Engineer: Which surface of the target does the binder cover?

Analyst: A patch made mostly of loops, with a little strand and helix, on a bacterial cytoplasmic protein, possibly just one domain of it. The patch combines small nonpolar side chains, exposed backbone and several aspartates. Both the structures and the effects on binding described here are computed predictions, with no laboratory measurement behind them.

Engineer: The target sequence is: MTKDRATSYREGIEMDYPVATNTKIYAGSLVCVNGNGFVVPGADTAGHKFIGVALEQVDNDPGANGAKSLRVRRTGVFEFDAVSITQAMVGDPMYAVDDHTFDDAGGPTNDIKVGILVKYVSATQGWIDVGR

The starting design, a 93-residue minibinder, is: SRERMRRRLESLTFAEFQEEVAKYRNRYIAYLRRHPGGSPKLIRKKQRLKAHMREFKRRYQRLKRQGLGAERLRPSPDLVDAAYNFFVELRRQ

How do they meet?

Analyst: Through the binder's second and third helices. Helix 2 lies across the target's V83, V97 and T124, while helix 3 follows its S84 and its loop from D103 to D111. Every change is in the binder, and each mutant is built from and compared with the reference, the best design so far.

Engineer: Take L to R at position 32, in helix 2, where the leucine rests against the target's T124.

Analyst: Predicted affinity falls, and the mutant has no reliable placement on the target. A long, charged side chain may be a poor substitute for compact nonpolar packing beside that threonine.

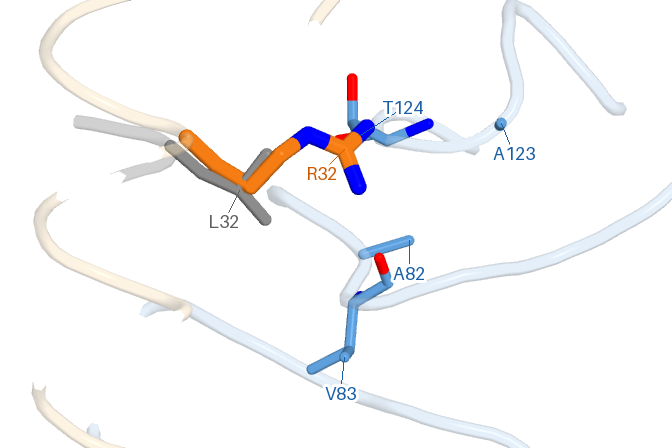
L to R at position 32, overlaid on the reference pose near V83 and T124, with the old side chain gray, the new one orange and target residues blue. In every panel, a dashed line is a polar contact in that particular model; the text goes by what most predictions agree on, which may be fewer bonds.

Engineer: What about R to A at position 25 with K to G at position 50? R25 pairs with the target's D44, touches V97 and hydrogen bonds to the G107 backbone. K50, in helix 3, bridges to D103 and D104 and bonds to the S84 backbone.

Analyst: Predicted binding is essentially unchanged, so the reference stays. A25 makes no lasting contact and G50 only grazes the target's G106. However, the binder's K46 gains a salt bridge to D103, and its Q47 adds contacts with S84 and T86, which may compensate.

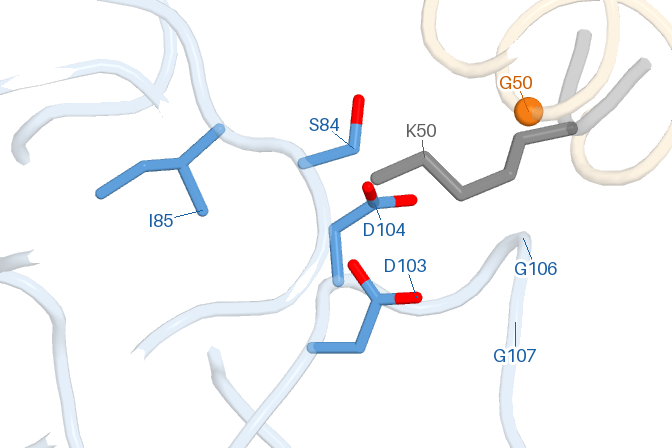
K to G at position 50, with target residues S84, D103, D104 and G106.

Engineer: And the same two salt-bridging residues, with R to K at position 25 and K to R at position 50?

Analyst: Predicted binding is reduced, with no dependable bound arrangement. Both charges survive, so shape or hydrogen-bond geometry may matter. Since removing both side chains is tolerated, a misfitting replacement could cost more than an absence, though either change might be responsible.

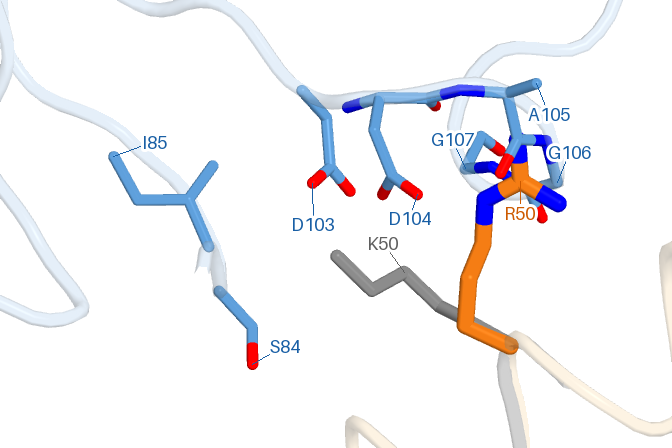
K to R at position 50, overlaid on the reference pose beside target residues S84, D103 and D104.

Engineer: Consider Y to G at position 28 and Q to M at position 47. Y28 leans on the target's V83, and Q47 hydrogen bonds to S84 and the I85 backbone.

Analyst: The pair lowers predicted affinity and leaves the binder's position uncertain. Glycine removes packing and tends to loosen helices, while methionine cannot reproduce the amide's hydrogen bonds. Either could account for it.

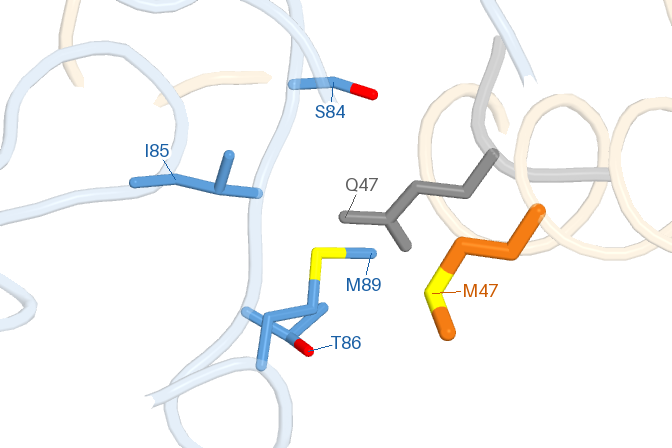
Q to M at position 47, near target residues S84, I85 and T86.

Engineer: How does Y to Q at position 28 fare alone, again at the contact with the target's V83?

Analyst: Predicted affinity rises, and this mutant becomes the reference. Q28 still lies against V83, so the contacts don't explain the gain. An aromatic ring is apparently not required there.

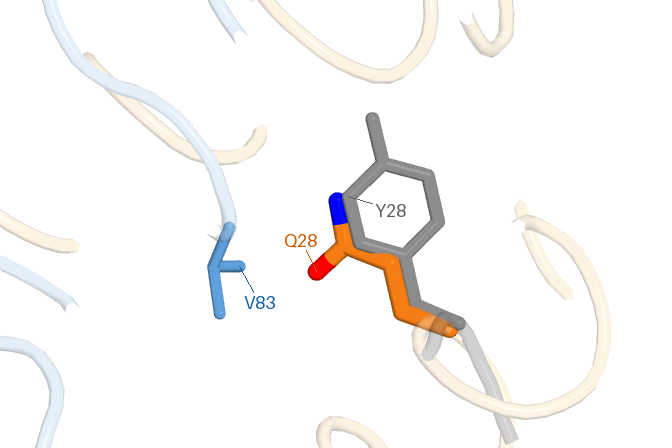
Y to Q at position 28, beside the target's V83.

Engineer: With Q28 in place, what does L to R at position 32 do? The leucine still meets the target's T124.

Analyst: Predicted affinity falls sharply, again without a trustworthy pose. Arginine now does poorly on two backgrounds, which strengthens the inference that this spot suits leucine better than a long, charged side chain.

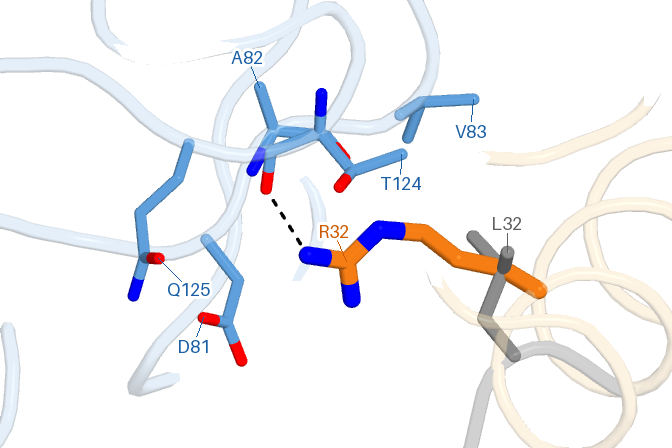
L to R at position 32, with target residues A82, V83 and T124.

Engineer: Next is R to E at position 33 with R to I at position 54. R33 pairs with the target's D98, and R54 pairs with D104 and bonds to the A105 backbone.

Analyst: Predicted binding is greatly reduced, and no clear pose emerges. Glutamate would face a like charge at D98, and isoleucine offers nothing polar to an acidic loop. Their separate shares are unknown.

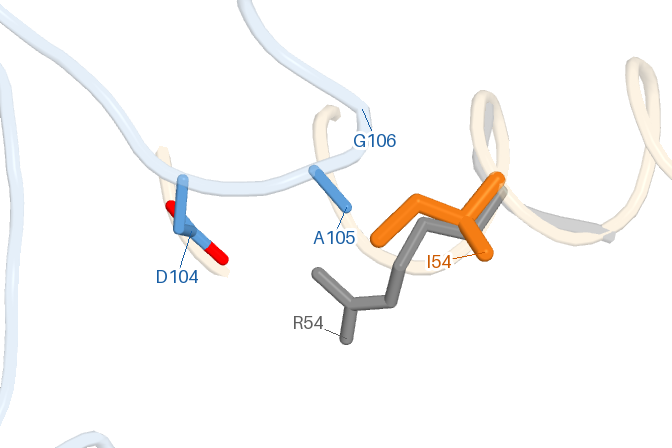
R to I at position 54, overlaid on the reference pose near target residues D104, A105 and G106.

Engineer: What happens with Q to F at position 28 and K to M at position 46? Both residues touch the target's V83, and K46 also touches S84.

Analyst: Predicted affinity rises greatly, and both changes enter the reference. F28 and M46 keep those same partners, plausibly giving the valine a more hydrophobic cover. Elsewhere, the binder's Q47 reaches T86, K50 bonds to the V83 backbone, and K57 replaces R54 in bonding to the A105 backbone. Neither change can take the credit alone.

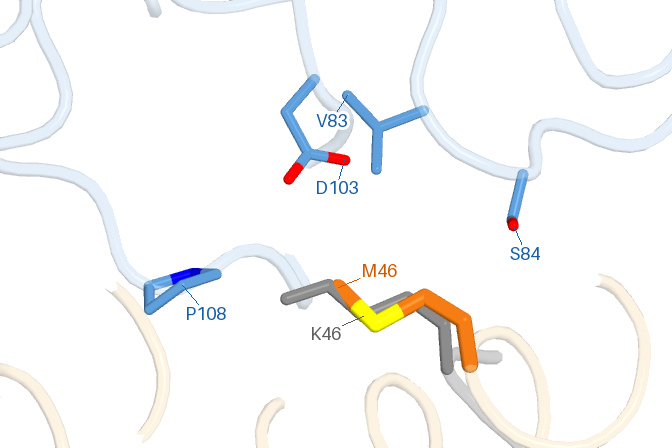
K to M at position 46, with target residues V83, S84 and D103.

Engineer: Now N to P at position 26 and I to M at position 43. N26 only brushes the target's V97, while I43 sits against S84 and A123.

Analyst: There is a large fall in predicted affinity. P26 has no stable contact, and M43 keeps S84 but loses A123. The binder's R33 loses its bridge to D98, M46 leaves S84, and Q47 shifts its bonding from I85 to S84. Proline may distort helix 2, though the methionine could contribute.

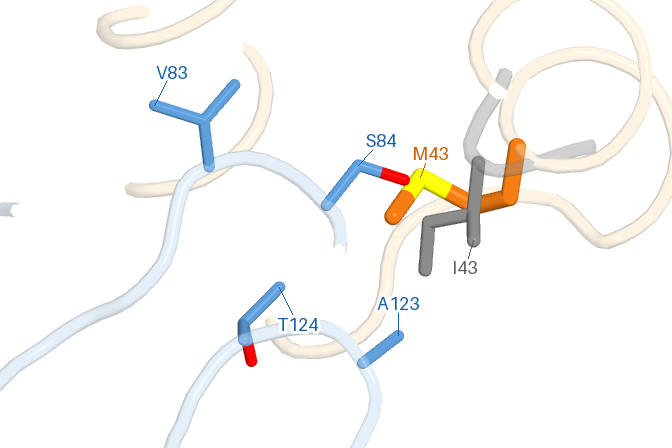
I to M at position 43, near target residues S84, A123 and T124.

Engineer: And A to S at position 22 with R to N at position 54? A22 lies against the target's P108, and R54 bridges to D104 and touches G106.

Analyst: Predicted binding is much reduced. S22 just skims the target's T109, and N54 hardly reaches A105 and G106. Contact with V97 passes from the binder's R25 to I29. Losing a nonpolar contact and a long side chain together may loosen the hold on this loop.

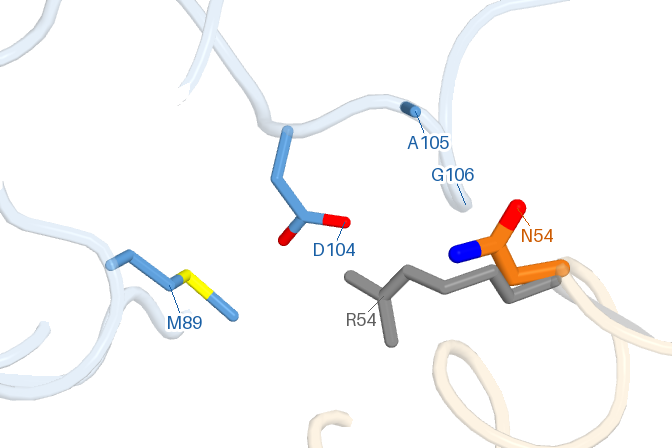
R to N at position 54, with target residues D104, A105 and G106.

Engineer: What of R to Q at position 25? Here the arginine pairs with the target's D44, touches V97 and P108, and bonds to the P108 backbone.

Analyst: Predicted affinity falls. Q25 touches V83 and P108 and hydrogen bonds to D103, but gives up the D44 bridge and the backbone bond. Arginine's charge and reach seem useful in this reference, although the earlier mutant with A25 and G50 manages without them.

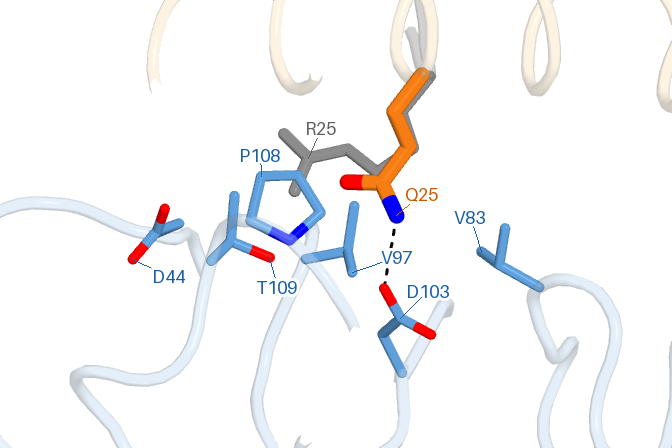
R to Q at position 25, among target residues D44, V97, D103 and P108.

Engineer: Take R to P at position 25 with L to H at position 32, the residues meeting the target's D44 and T124 respectively.

Analyst: Predicted affinity falls steeply, and the binder has no convincing placement. Proline removes the salt bridge and a backbone hydrogen bond within helix 2, while histidine makes a nonpolar contact more polar. Both are plausible causes.

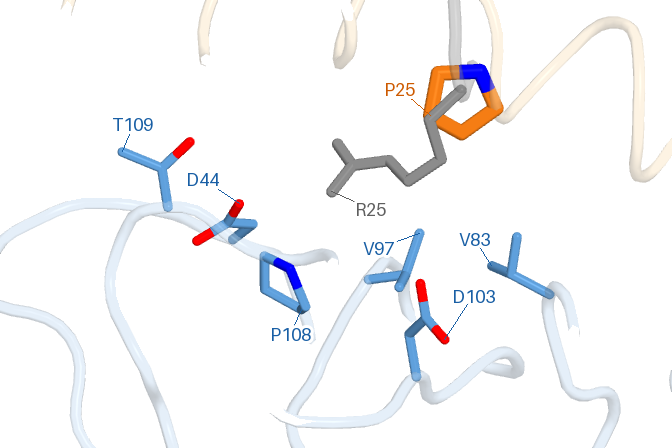
R to P at position 25, near target residues D44, V97 and P108.

Engineer: How about I to L at position 29 and Q to R at position 61? I29 nestles against the target's V83 and T101, and Q61 is at the fringe of D111.

Analyst: Predicted binding is reduced. R61 gains a salt bridge to D111, but L29 makes only glancing contact with V83, V97 and T101, and the binder's R25 loses V97. An extra charge pair at the edge may not repay looser central packing.

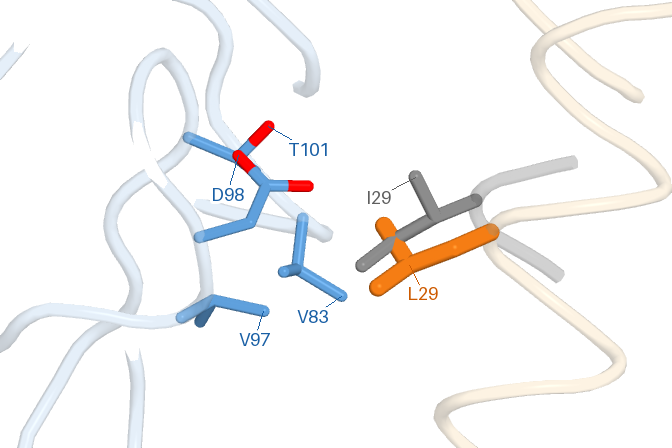
I to L at position 29, with target residues V83, V97 and T101.

Engineer: Then I to R at position 43 with K to V at position 50. I43 contacts the target's S84 and A123. K50 bridges to D103 and D104 and bonds to the V83 and S84 backbone.

Analyst: The mutant loses a great deal of predicted affinity, and its pose is unresolved. Arginine brings charge to a small packing site, and valine cannot supply lysine's polar contacts. Given the earlier tolerance of G50, those lost contacts may not be the whole cause.

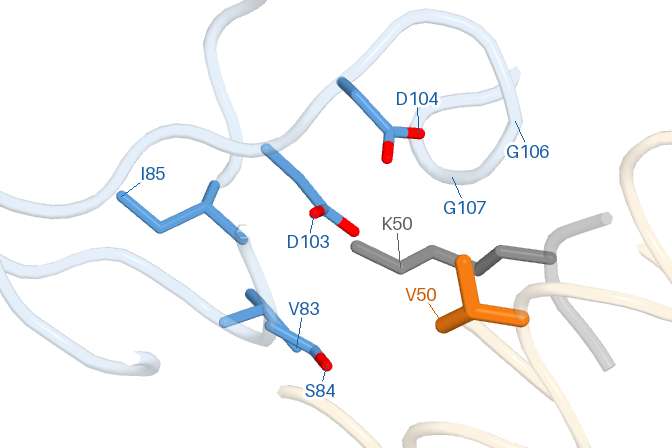
K to V at position 50, among target residues V83, S84, D103 and D104.

Engineer: What follows from M to I at position 46 and M to W at position 53? M46 covers the target's V83 and S84, while M53 scarcely meets G106.

Analyst: Predicted binding is strongly reduced. I46 only grazes its two partners, and W53 adds no real contact. The binder's Q47 loses T86, and K50 loses its V83 bond and its packing against S84, though it gains a hydrogen bond there. Branched isoleucine may lack methionine's reach, or tryptophan's bulk may shift helix 3.

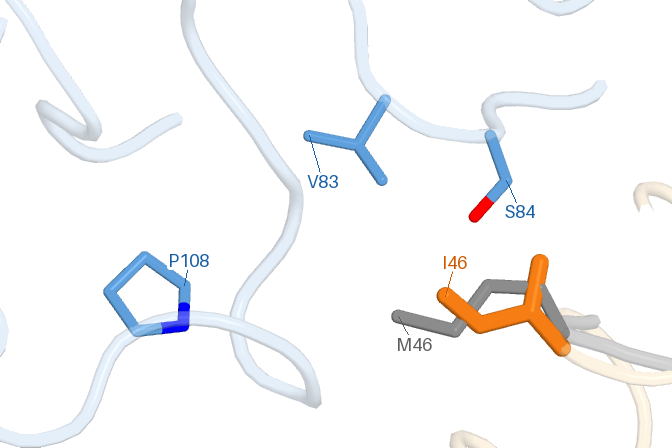
M to I at position 46, beside target residues V83, S84 and P108.

Engineer: Consider I to V at position 29 and K to A at position 57. I29 meets the target's V83 and T101. K57 pairs with D111 and bonds to the A105 and G107 backbone.

Analyst: Predicted affinity falls a long way. V29 is only in faint contact with V83, V97 and D98, and A57 holds nothing consistently. Both replacements are probably too short for these partners, though their effects cannot be separated.

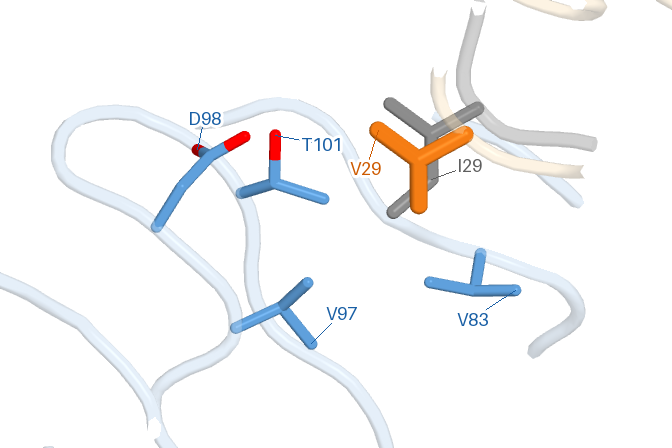
I to V at position 29, near target residues V83, V97, D98 and T101.

Engineer: And A to L at position 22 with R to P at position 33? A22 touches the target's P108, and R33 pairs with D98 and hydrogen bonds to H100 and T101.

Analyst: Predicted binding is heavily reduced, with no well-defined complex. Leucine may crowd P108, while proline removes arginine's polar network and could disrupt the helix.

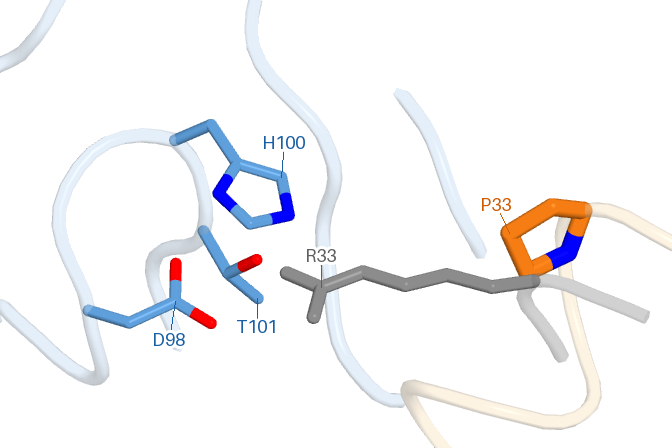
R to P at position 33, with target residues D98, H100 and T101.

Engineer: What does R to K at position 54 do, where arginine bridges to the target's D104 and lies against G106?

Analyst: Predicted binding stays about the same, and the reference keeps R54. K54 retains the G106 contact without the salt bridge. That bridge therefore seems dispensable, at least when a long, positive side chain remains.

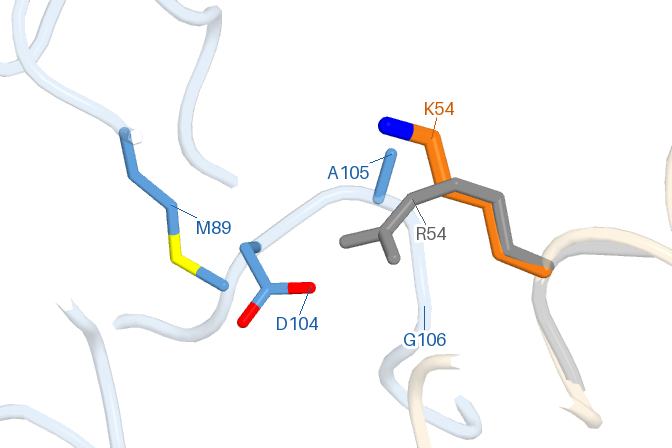
R to K at position 54, beside target residues D104, A105 and G106.

Engineer: Take L to Y at position 32 with R to V at position 54, the residues touching the target's T124 and its D104 and G106 respectively.

Analyst: Predicted affinity falls markedly. Y32 still meets T124, while V54 touches only A105. Tyrosine may be too bulky, or valine too short and uncharged. The lost bridge alone is an unlikely explanation, since K54 also lacks it.

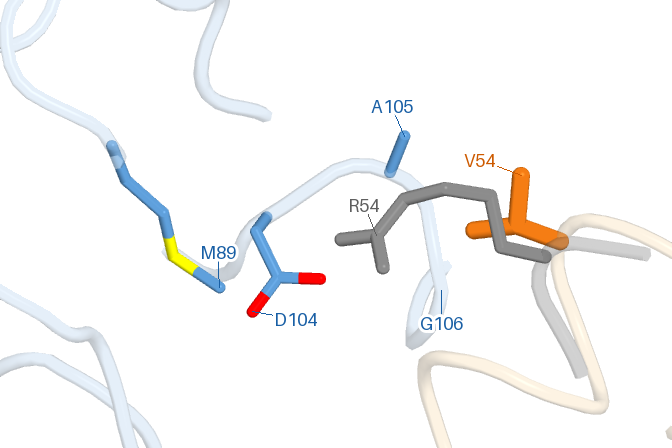
R to V at position 54, near target residues D104, A105 and G106.

Engineer: Which design is best overall?

Analyst: The one carrying Y to F at position 28, reached by way of Q, and K to M at position 46. Its predicted binding is greatly improved over the start, and its modelled interface is confident.

Its sequence is: SRERMRRRLESLTFAEFQEEVAKYRNRFIAYLRRHPGGSPKLIRKMQRLKAHMREFKRRYQRLKRQGLGAERLRPSPDLVDAAYNFFVELRRQ

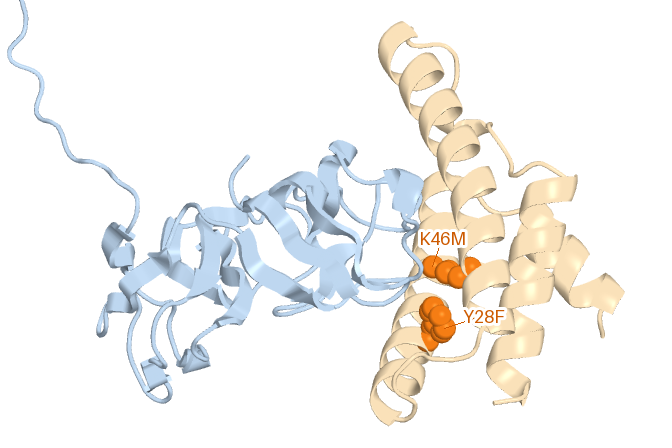
The whole final complex, with the target pale blue, the binder pale orange and side chains that differ from the start as orange spheres.

Engineer: What does this target want from a binder?

Analyst: The predictions favor a hydrophobic cover over the target's V83, supplied by F28, I29 and M46. Around it they favor the binder's L32 against T124, I43 against A123 and a small A22 against P108, with the amide of Q47 bonding to the I85 backbone.

They also favor long, positive side chains facing the target's aspartates: R25 at D44, R33 at D98, K50 at D103 and D104, K57 at D111, and arginine or lysine at position 54. Not every salt bridge is essential, and many of these preferences rest on paired changes.

The clearest things to avoid are arginine at binder position 32 and glutamine at 25. With less certainty, the predictions argue against proline in helix 2, negative charge facing the target's D98, short side chains at binder positions 54 and 57, and even similar-looking hydrophobic replacements for I29 and M46.